A binder for this site on a DsrH family protein from Methanothrix faced a mixed chemical problem. It had to cover hydrophobic side chains on helices and strands, satisfy exposed backbone groups, and accommodate charges of both signs nearby. All structures and outcomes here were computed, not measured in an assay.

Target sequence: MSSVFILTKPPGNPRAELCLRMLSRNFRLYLLGDGVYNILSGCLGGAEGEIFAFTQDLRERGVSAAGIKELDDYSVMVDDIMDAGSVFAF

Starting binder: REKKILGASEEVLKALEKLENTYKNTKDQKAIREAIDLLVDEQEKASAGLSKEEEEEIMKEAKKLNEQ

The two are predicted to dock like this:
Amino acid sequence: MSSVFILTKPPGNPRAELCLRMLSRNFRLYLLGDGVYNILSGCLGGAEGEIFAFTQDLRERGVSAAGIKELDDYSVMVDDIMDAGSVFAF
Amino acid sequence: REKKILGASEEVLKALEKLENTYKNTKDQKAIREAIDLLVDEQEKASAGLSKEEEEEIMKEAKKLNEQ
Repeated sequence: MSSVFILTKPPGNPRAELCLRMLSRNFRLYLLGDGVYNILSGCLGGAEGEIFAFTQDLRERGVSAAGIKELDDYSVMVDDIMDAGSVFAF
Repeated sequence: REKKILGASEEVLKALEKLENTYKNTKDQKAIREAIDLLVDEQEKASAGLSKEEEEEIMKEAKKLNEQ
């Protein structure tokens, strides 16, 4: 059983901090919108799950995908959401 | 159908159904992203009224689901 986490808040936002604290092993984390700024803060560097961001969000904010998976369509995310045992959005 | 969703309000469940239907009926990435954004917005609204105790319970439950 897998958990999908969706993070839309930048570093320092209380919901972003809560999201990152809830991560455990075997998570799938999707960074949307301002959530992509978490790549820059270094808080994801020790994470042992899969982390994804989307080209549109990265380009709009000038953020590099540095070390995480960059996607240009939403099919993977939607399939994960439909198949997951839990979905948590922040 | 048996998903655990943070803030499982009626609106969150409708947003999830909309996302599924949108994905099944179109390849328009903009429409799919809008449905995803709606799910996120509704889940945030549903969880905004949670007490400190309720948030802690959800975090504890989510950690259980992610453990071996």

The binder had 68 residues, forming an N-terminal loop and three helices. Each variant was built on the best design so far, called the reference, and compared with it.

## Variant 1: position 20

The swap of E to Y at position 20 was predicted to be neutral for affinity. In the binder's first helix, both side chains rested against target M82. The aromatic ring found no new partner, and E20 stayed.

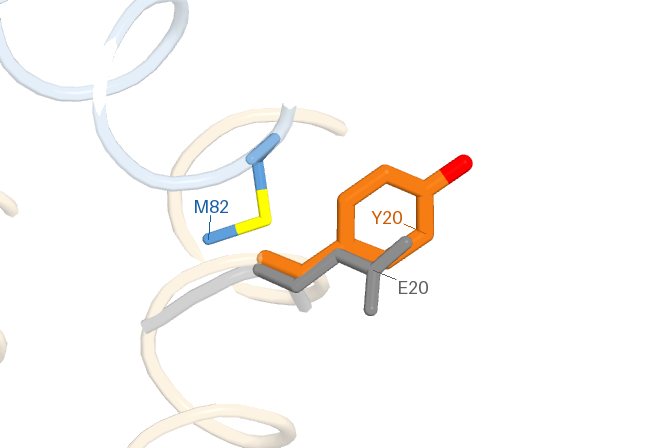
E to Y at position 20 beside target M82, with the old side chain gray, the new one orange and target residues blue. Each close-up shows one of several predicted models, with close polar atoms joined by dashes; the discussion ignores those that don't recur across predictions.

## Variant 2: positions 23 and 55

With Y to K at position 23 and E to Q at position 55, predicted binding improved. In the first helix, K23 kept the tyrosine's contacts with target S75 and V78 and replaced its hydrogen bond to D79 with a salt bridge. Lysine can do both because its charge sits at the end of a hydrocarbon chain.

In the third helix, E55 had lacked a lasting partner, whereas Q55 hydrogen-bonded to target R15. Binder I36, E56 and M59 also gained contacts with target V78, L18 and F90, respectively. Neither swap could be credited alone, and both entered the reference.

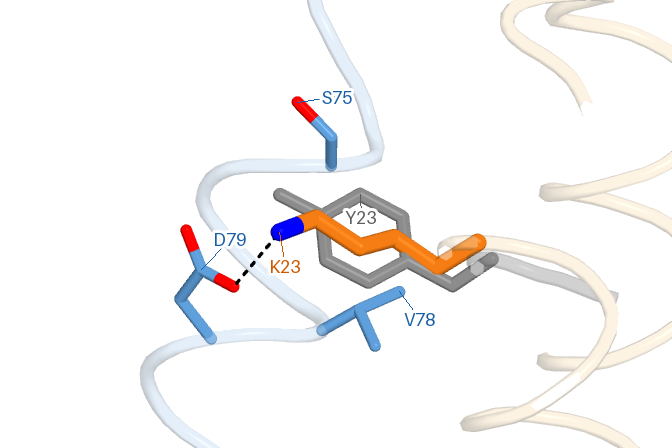
Y to K at position 23, with target S75, V78 and D79.

## Variant 3: position 20

When the binder carried E to I at position 20, its computed affinity held steady. Isoleucine also lay against target M82, while binder L19 lost touch with target I81 and M82. Acidic, aromatic and branched side chains had all served about equally here, so E20 was retained.

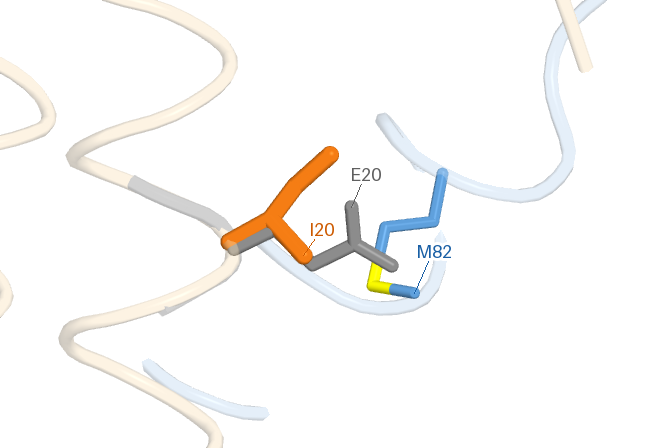
E to I at position 20, with target M82.

## Variant 4: position 6

The swap of L to Q at position 6 had little effect on predicted affinity. This loop residue still touched target F88 and added hydrogen bonds to the backbone of V87 and A89. Binder Q43, however, lost its F88 contact and its bond to A89. The gains and losses may have cancelled, and the reference kept L6.

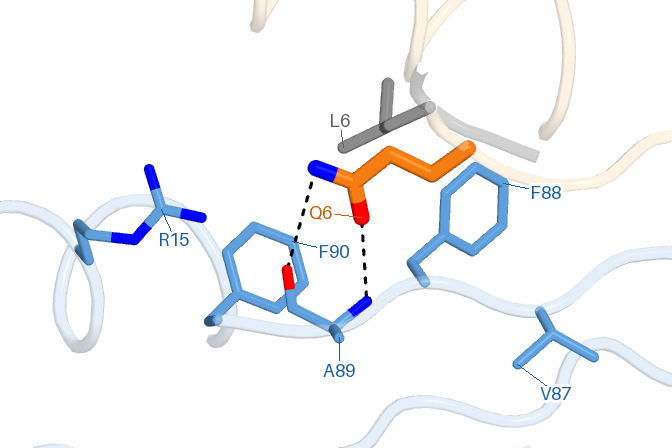
L to Q at position 6, with target R15, V87, F88, A89 and F90.

## Variant 5: positions 32 and 43

With I to V at position 32 and Q to D at position 43, predicted binding was severely compromised. The variant could not be placed reliably on the target, so its contacts were unknown.

In the reference's second helix, I32 had touched target Y74, and Q43 had hydrogen-bonded to the backbone of target V87 and A89. Aspartate is shorter than glutamine and lacks its amide donor, which offered one plausible explanation. The smaller valine could also have contributed. Both swaps were dropped.

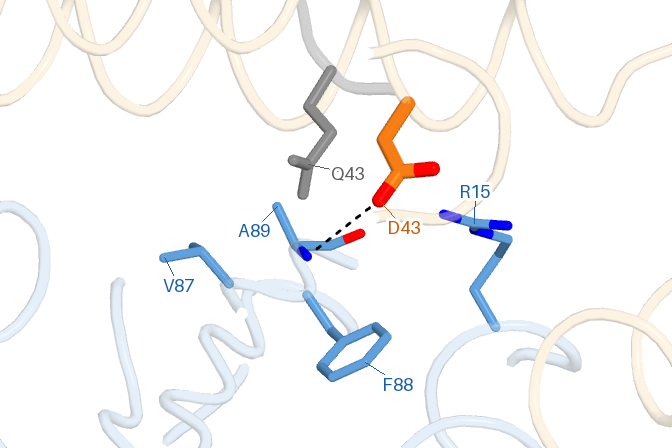
Q to D at position 43, with target R15, V87, F88 and A89.

## Variant 6: position 19

When the binder carried L to Q at position 19, its modelled affinity fell sharply. From the first helix, leucine had reached a hydrophobic patch formed by target V78, I81 and M82. Glutamine made no persistent contact.

Binder K3 and K4 also lost hydrogen bonds to the backbone of target A84, G85 and V87, and binder E20 came near the like charge of target D79. A polar amide probably suited the patch poorly and let the binder shift. L19 stayed.

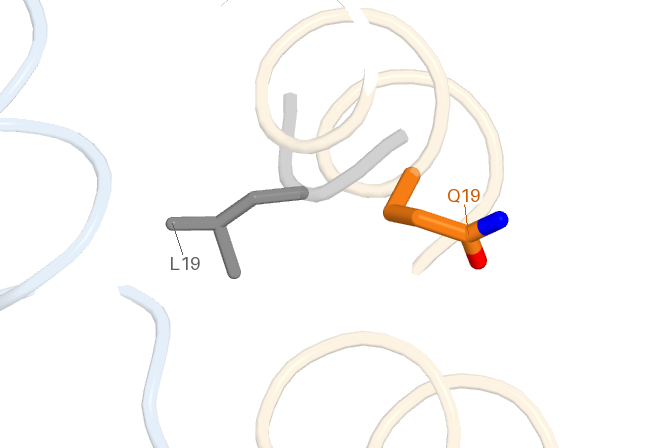
L to Q at position 19, with the old binder superposed on the new pose and no target residue near enough to draw.

## Variant 7: position 66

The swap of N to W at position 66 was neutral in the prediction. Near the end of the third helix, asparagine had hydrogen-bonded to target S3, whereas tryptophan only grazed target M1 and S86. That bond therefore seemed dispensable, though the reference kept N66.

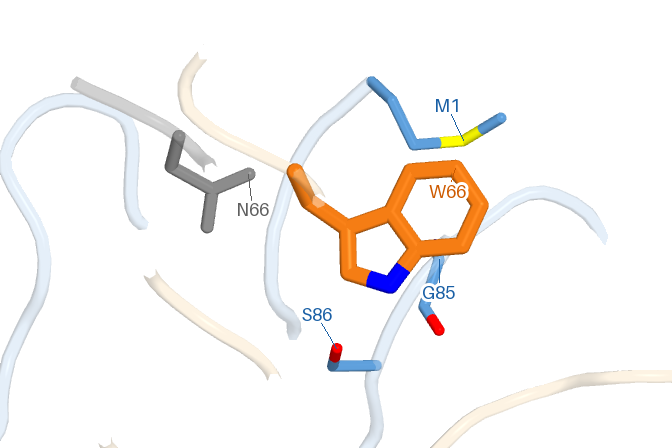
N to W at position 66, with the old binder superposed on the new pose and target M1, G85 and S86 drawn.

## Variant 8: position 44

With E to P at position 44, binding was expected to weaken. Proline touched target A89 but gave up the glutamate's salt bridge to target K9. Binder Q55 and E56 also lost their links to target R15, L18 and R21. Proline lacks a backbone NH and may have distorted the second helix, so the cost could have been structural as well as electrostatic. E44 remained.

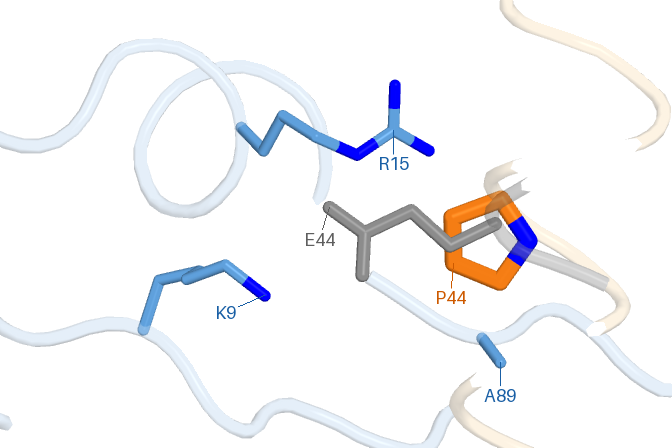
E to P at position 44, with target K9, R15 and A89.

## Variant 9: position 32

When the binder carried I to R at position 32, its predicted affinity barely moved. Arginine preserved the contact with target Y74 and extended to S75 and V78, while binder K23 lost S75. Its long chain apparently stood in for isoleucine without any net benefit, and I32 was kept.

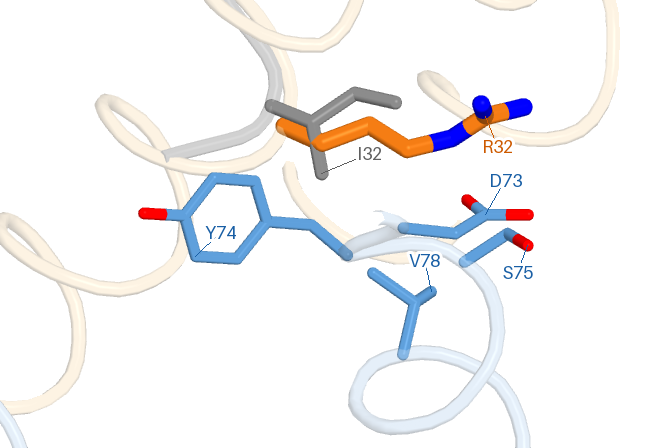
I to R at position 32, with target D73, Y74, S75 and V78.

## Variant 10: positions 23 and 56

The swaps of K to L at position 23 and E to Q at position 56 together reduced predicted affinity. Leucine still touched target S75 and V78 but could not pair with D79. In the third helix, Q56 lost the glutamate's salt bridge to target R21 and its contact with L18.

Binder Q55 also let go of target R15, and binder M59 of target F88 and F90. Either lost charge pair might have mattered, and neither swap was adopted.

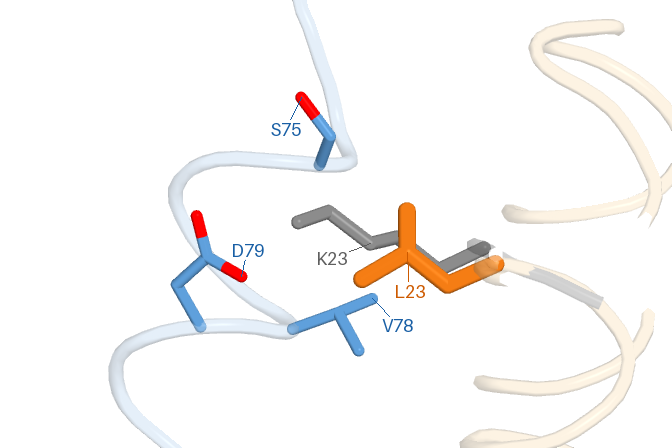
K to L at position 23, with target S75, V78 and D79.

## Variant 11: position 59

With M to V at position 59, modelled binding was essentially untouched. Methionine had stretched from the third helix to target F5, M22, F88 and F90, while the shorter valine met only L18 and M22. Binder Q55 lost its bond to target R15 as well. The contacts did not explain why this cost so little. M59 stayed.

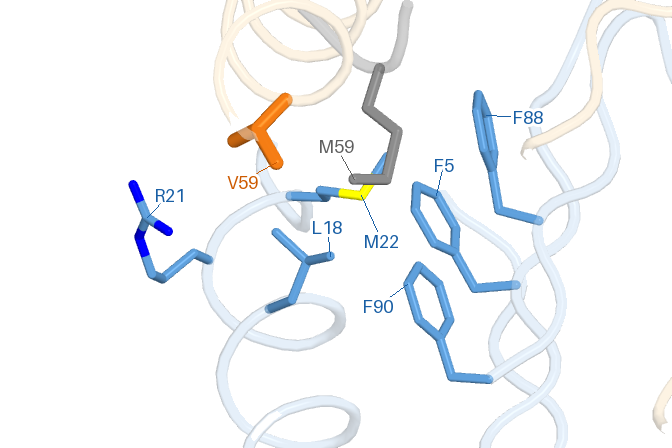
M to V at position 59, with target F5, L18, R21, M22, F88 and F90.

## Variant 12: positions 29 and 62

When the binder carried Q to W at position 29 and A to L at position 62, its computed affinity fell. In the second helix, Q29 had hydrogen-bonded to target D73 and the backbone of Y74. Tryptophan lay against target Q56 and Y74 without those bonds.

In the third helix, leucine touched target F88 just as alanine had, and nearby binder N66 lost its bond to target S3. Lost hydrogen bonds, crowding or both could have been responsible. The pair was discarded.

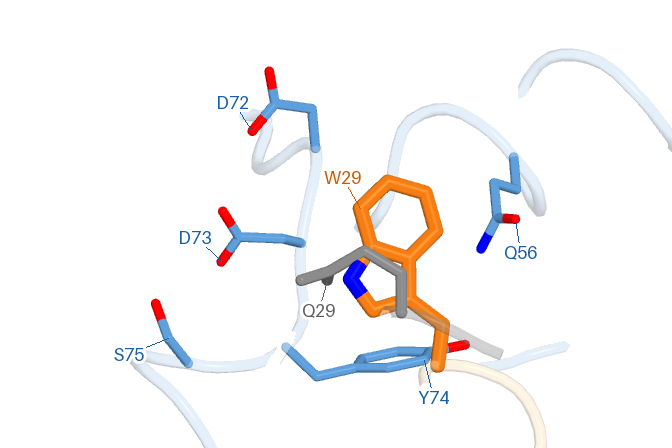
Q to W at position 29, with target Q56, D72, D73, Y74 and S75.

## Variant 13: position 37

The swap of D to G at position 37 made little difference to predicted affinity. This second-helix aspartate had only brushed target L32, and glycine had no regular partner. Binder R33 lost its salt bridge to target D57 and its hydrogen bond to Y74, which suggested that neither was essential. D37 was retained.

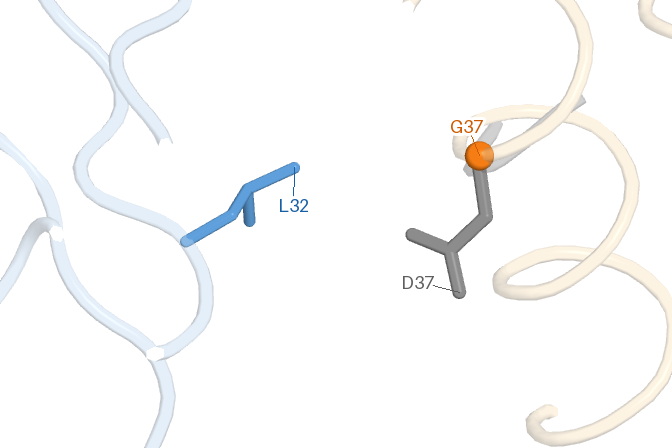
D to G at position 37, with target L32.

## Variant 14: positions 4 and 23

With K to H at position 4 and K to Y at position 23, expected binding stayed about level. In the loop, histidine lost the contact with target S86 but kept the backbone hydrogen bonds to G85 and V87, which need no particular side chain.

Tyrosine again hydrogen-bonded to target D79 in place of the salt bridge. Unless H4 was compensating, lysine at position 23 was therefore unlikely to explain the whole gain in variant 2. Neither swap was carried forward.

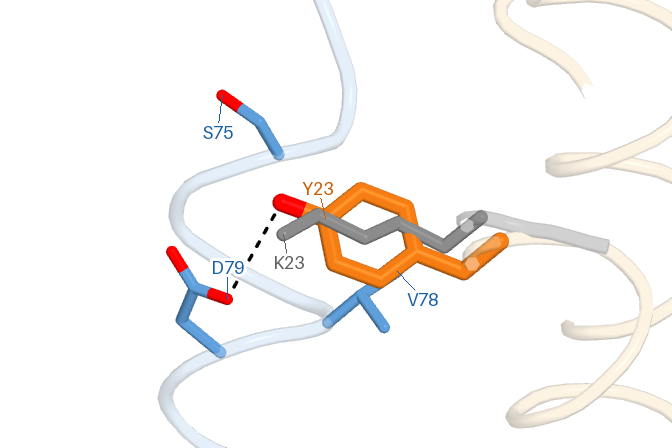
K to Y at position 23, with target S75, V78 and D79.

## Variant 15: position 5

When the binder carried I to F at position 5, its predicted affinity rose substantially. Isoleucine in the loop had scarcely reached target V87, whereas phenylalanine settled against it. Binder R1 and K52 also gained contacts with target M1 and L18, respectively. The broad ring probably covered the valine better and may have steadied the loop along the target strand. F5 entered the reference.

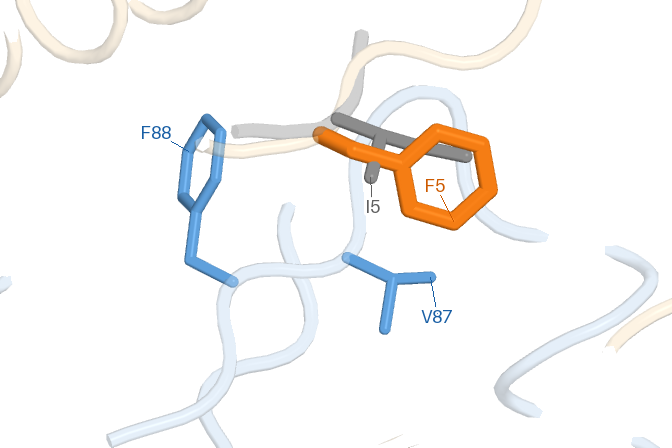
I to F at position 5, with target V87 and F88.

## Variant 16: position 66

The swap of N to Q at position 66 left computed affinity much the same. The longer amide lost the hydrogen bond to target S3 and only skimmed M1, S3, S24 and N26. As with tryptophan, this position appeared tolerant, and N66 stayed.

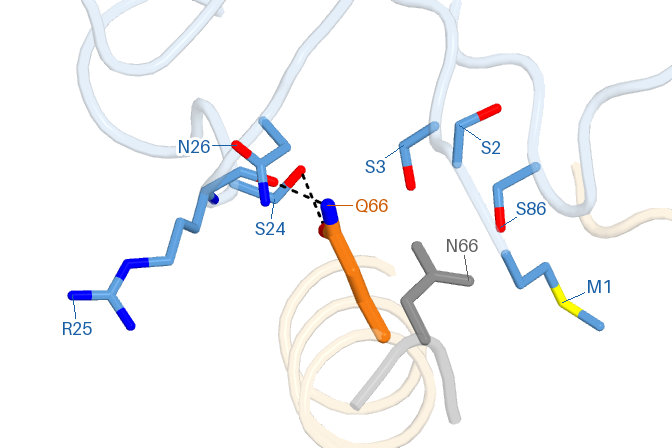
N to Q at position 66, with target M1, S2, S3, S24, R25, N26 and S86.

## The final design

The best design was variant 15, carrying I to F at position 5, Y to K at position 23 and E to Q at position 55. It was predicted to bind far better than the starting binder, with a confidently modelled interface.

Final binder: REKKFLGASEEVLKALEKLENTKKNTKDQKAIREAIDLLVDEQEKASAGLSKEEQEEIMKEAKKLNEQ

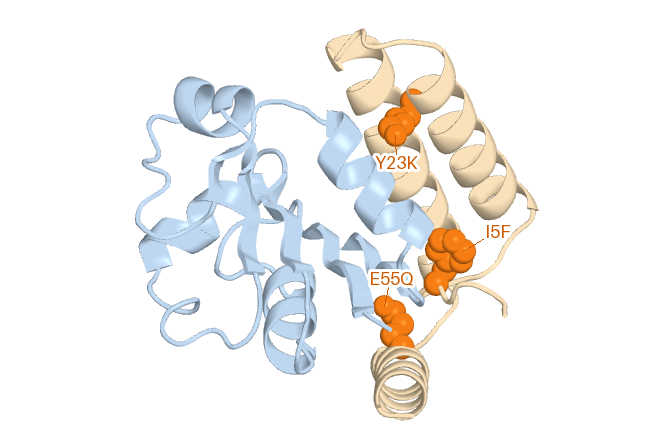
The whole final complex, with the target pale blue, the binder pale orange and the side chains that differ from the start as orange spheres.

The clearest preferences in the predictions were hydrophobic: phenylalanine at binder position 5 against target V87, and leucine at position 19 against target V78, I81 and M82. Around these, they favored a loop backbone paired with target G85 and V87, and glutamate at binder position 44 facing target K9.

Paired swaps gave less certain support to binder Q43 and Q29 as hydrogen-bonding amides, E56 opposite target R21, Q55 near target R15, and lysine or tyrosine at position 23 facing target D79. Binder positions 6, 20, 37, 59 and 66 tolerated the swaps tried, as did position 32 with arginine.

The predictions argued against glutamine at position 19 and proline at position 44. They also disfavored shortening positions 32 and 43 together, removing the charges at 23 and 56 together, and enlarging 29 and 62 together.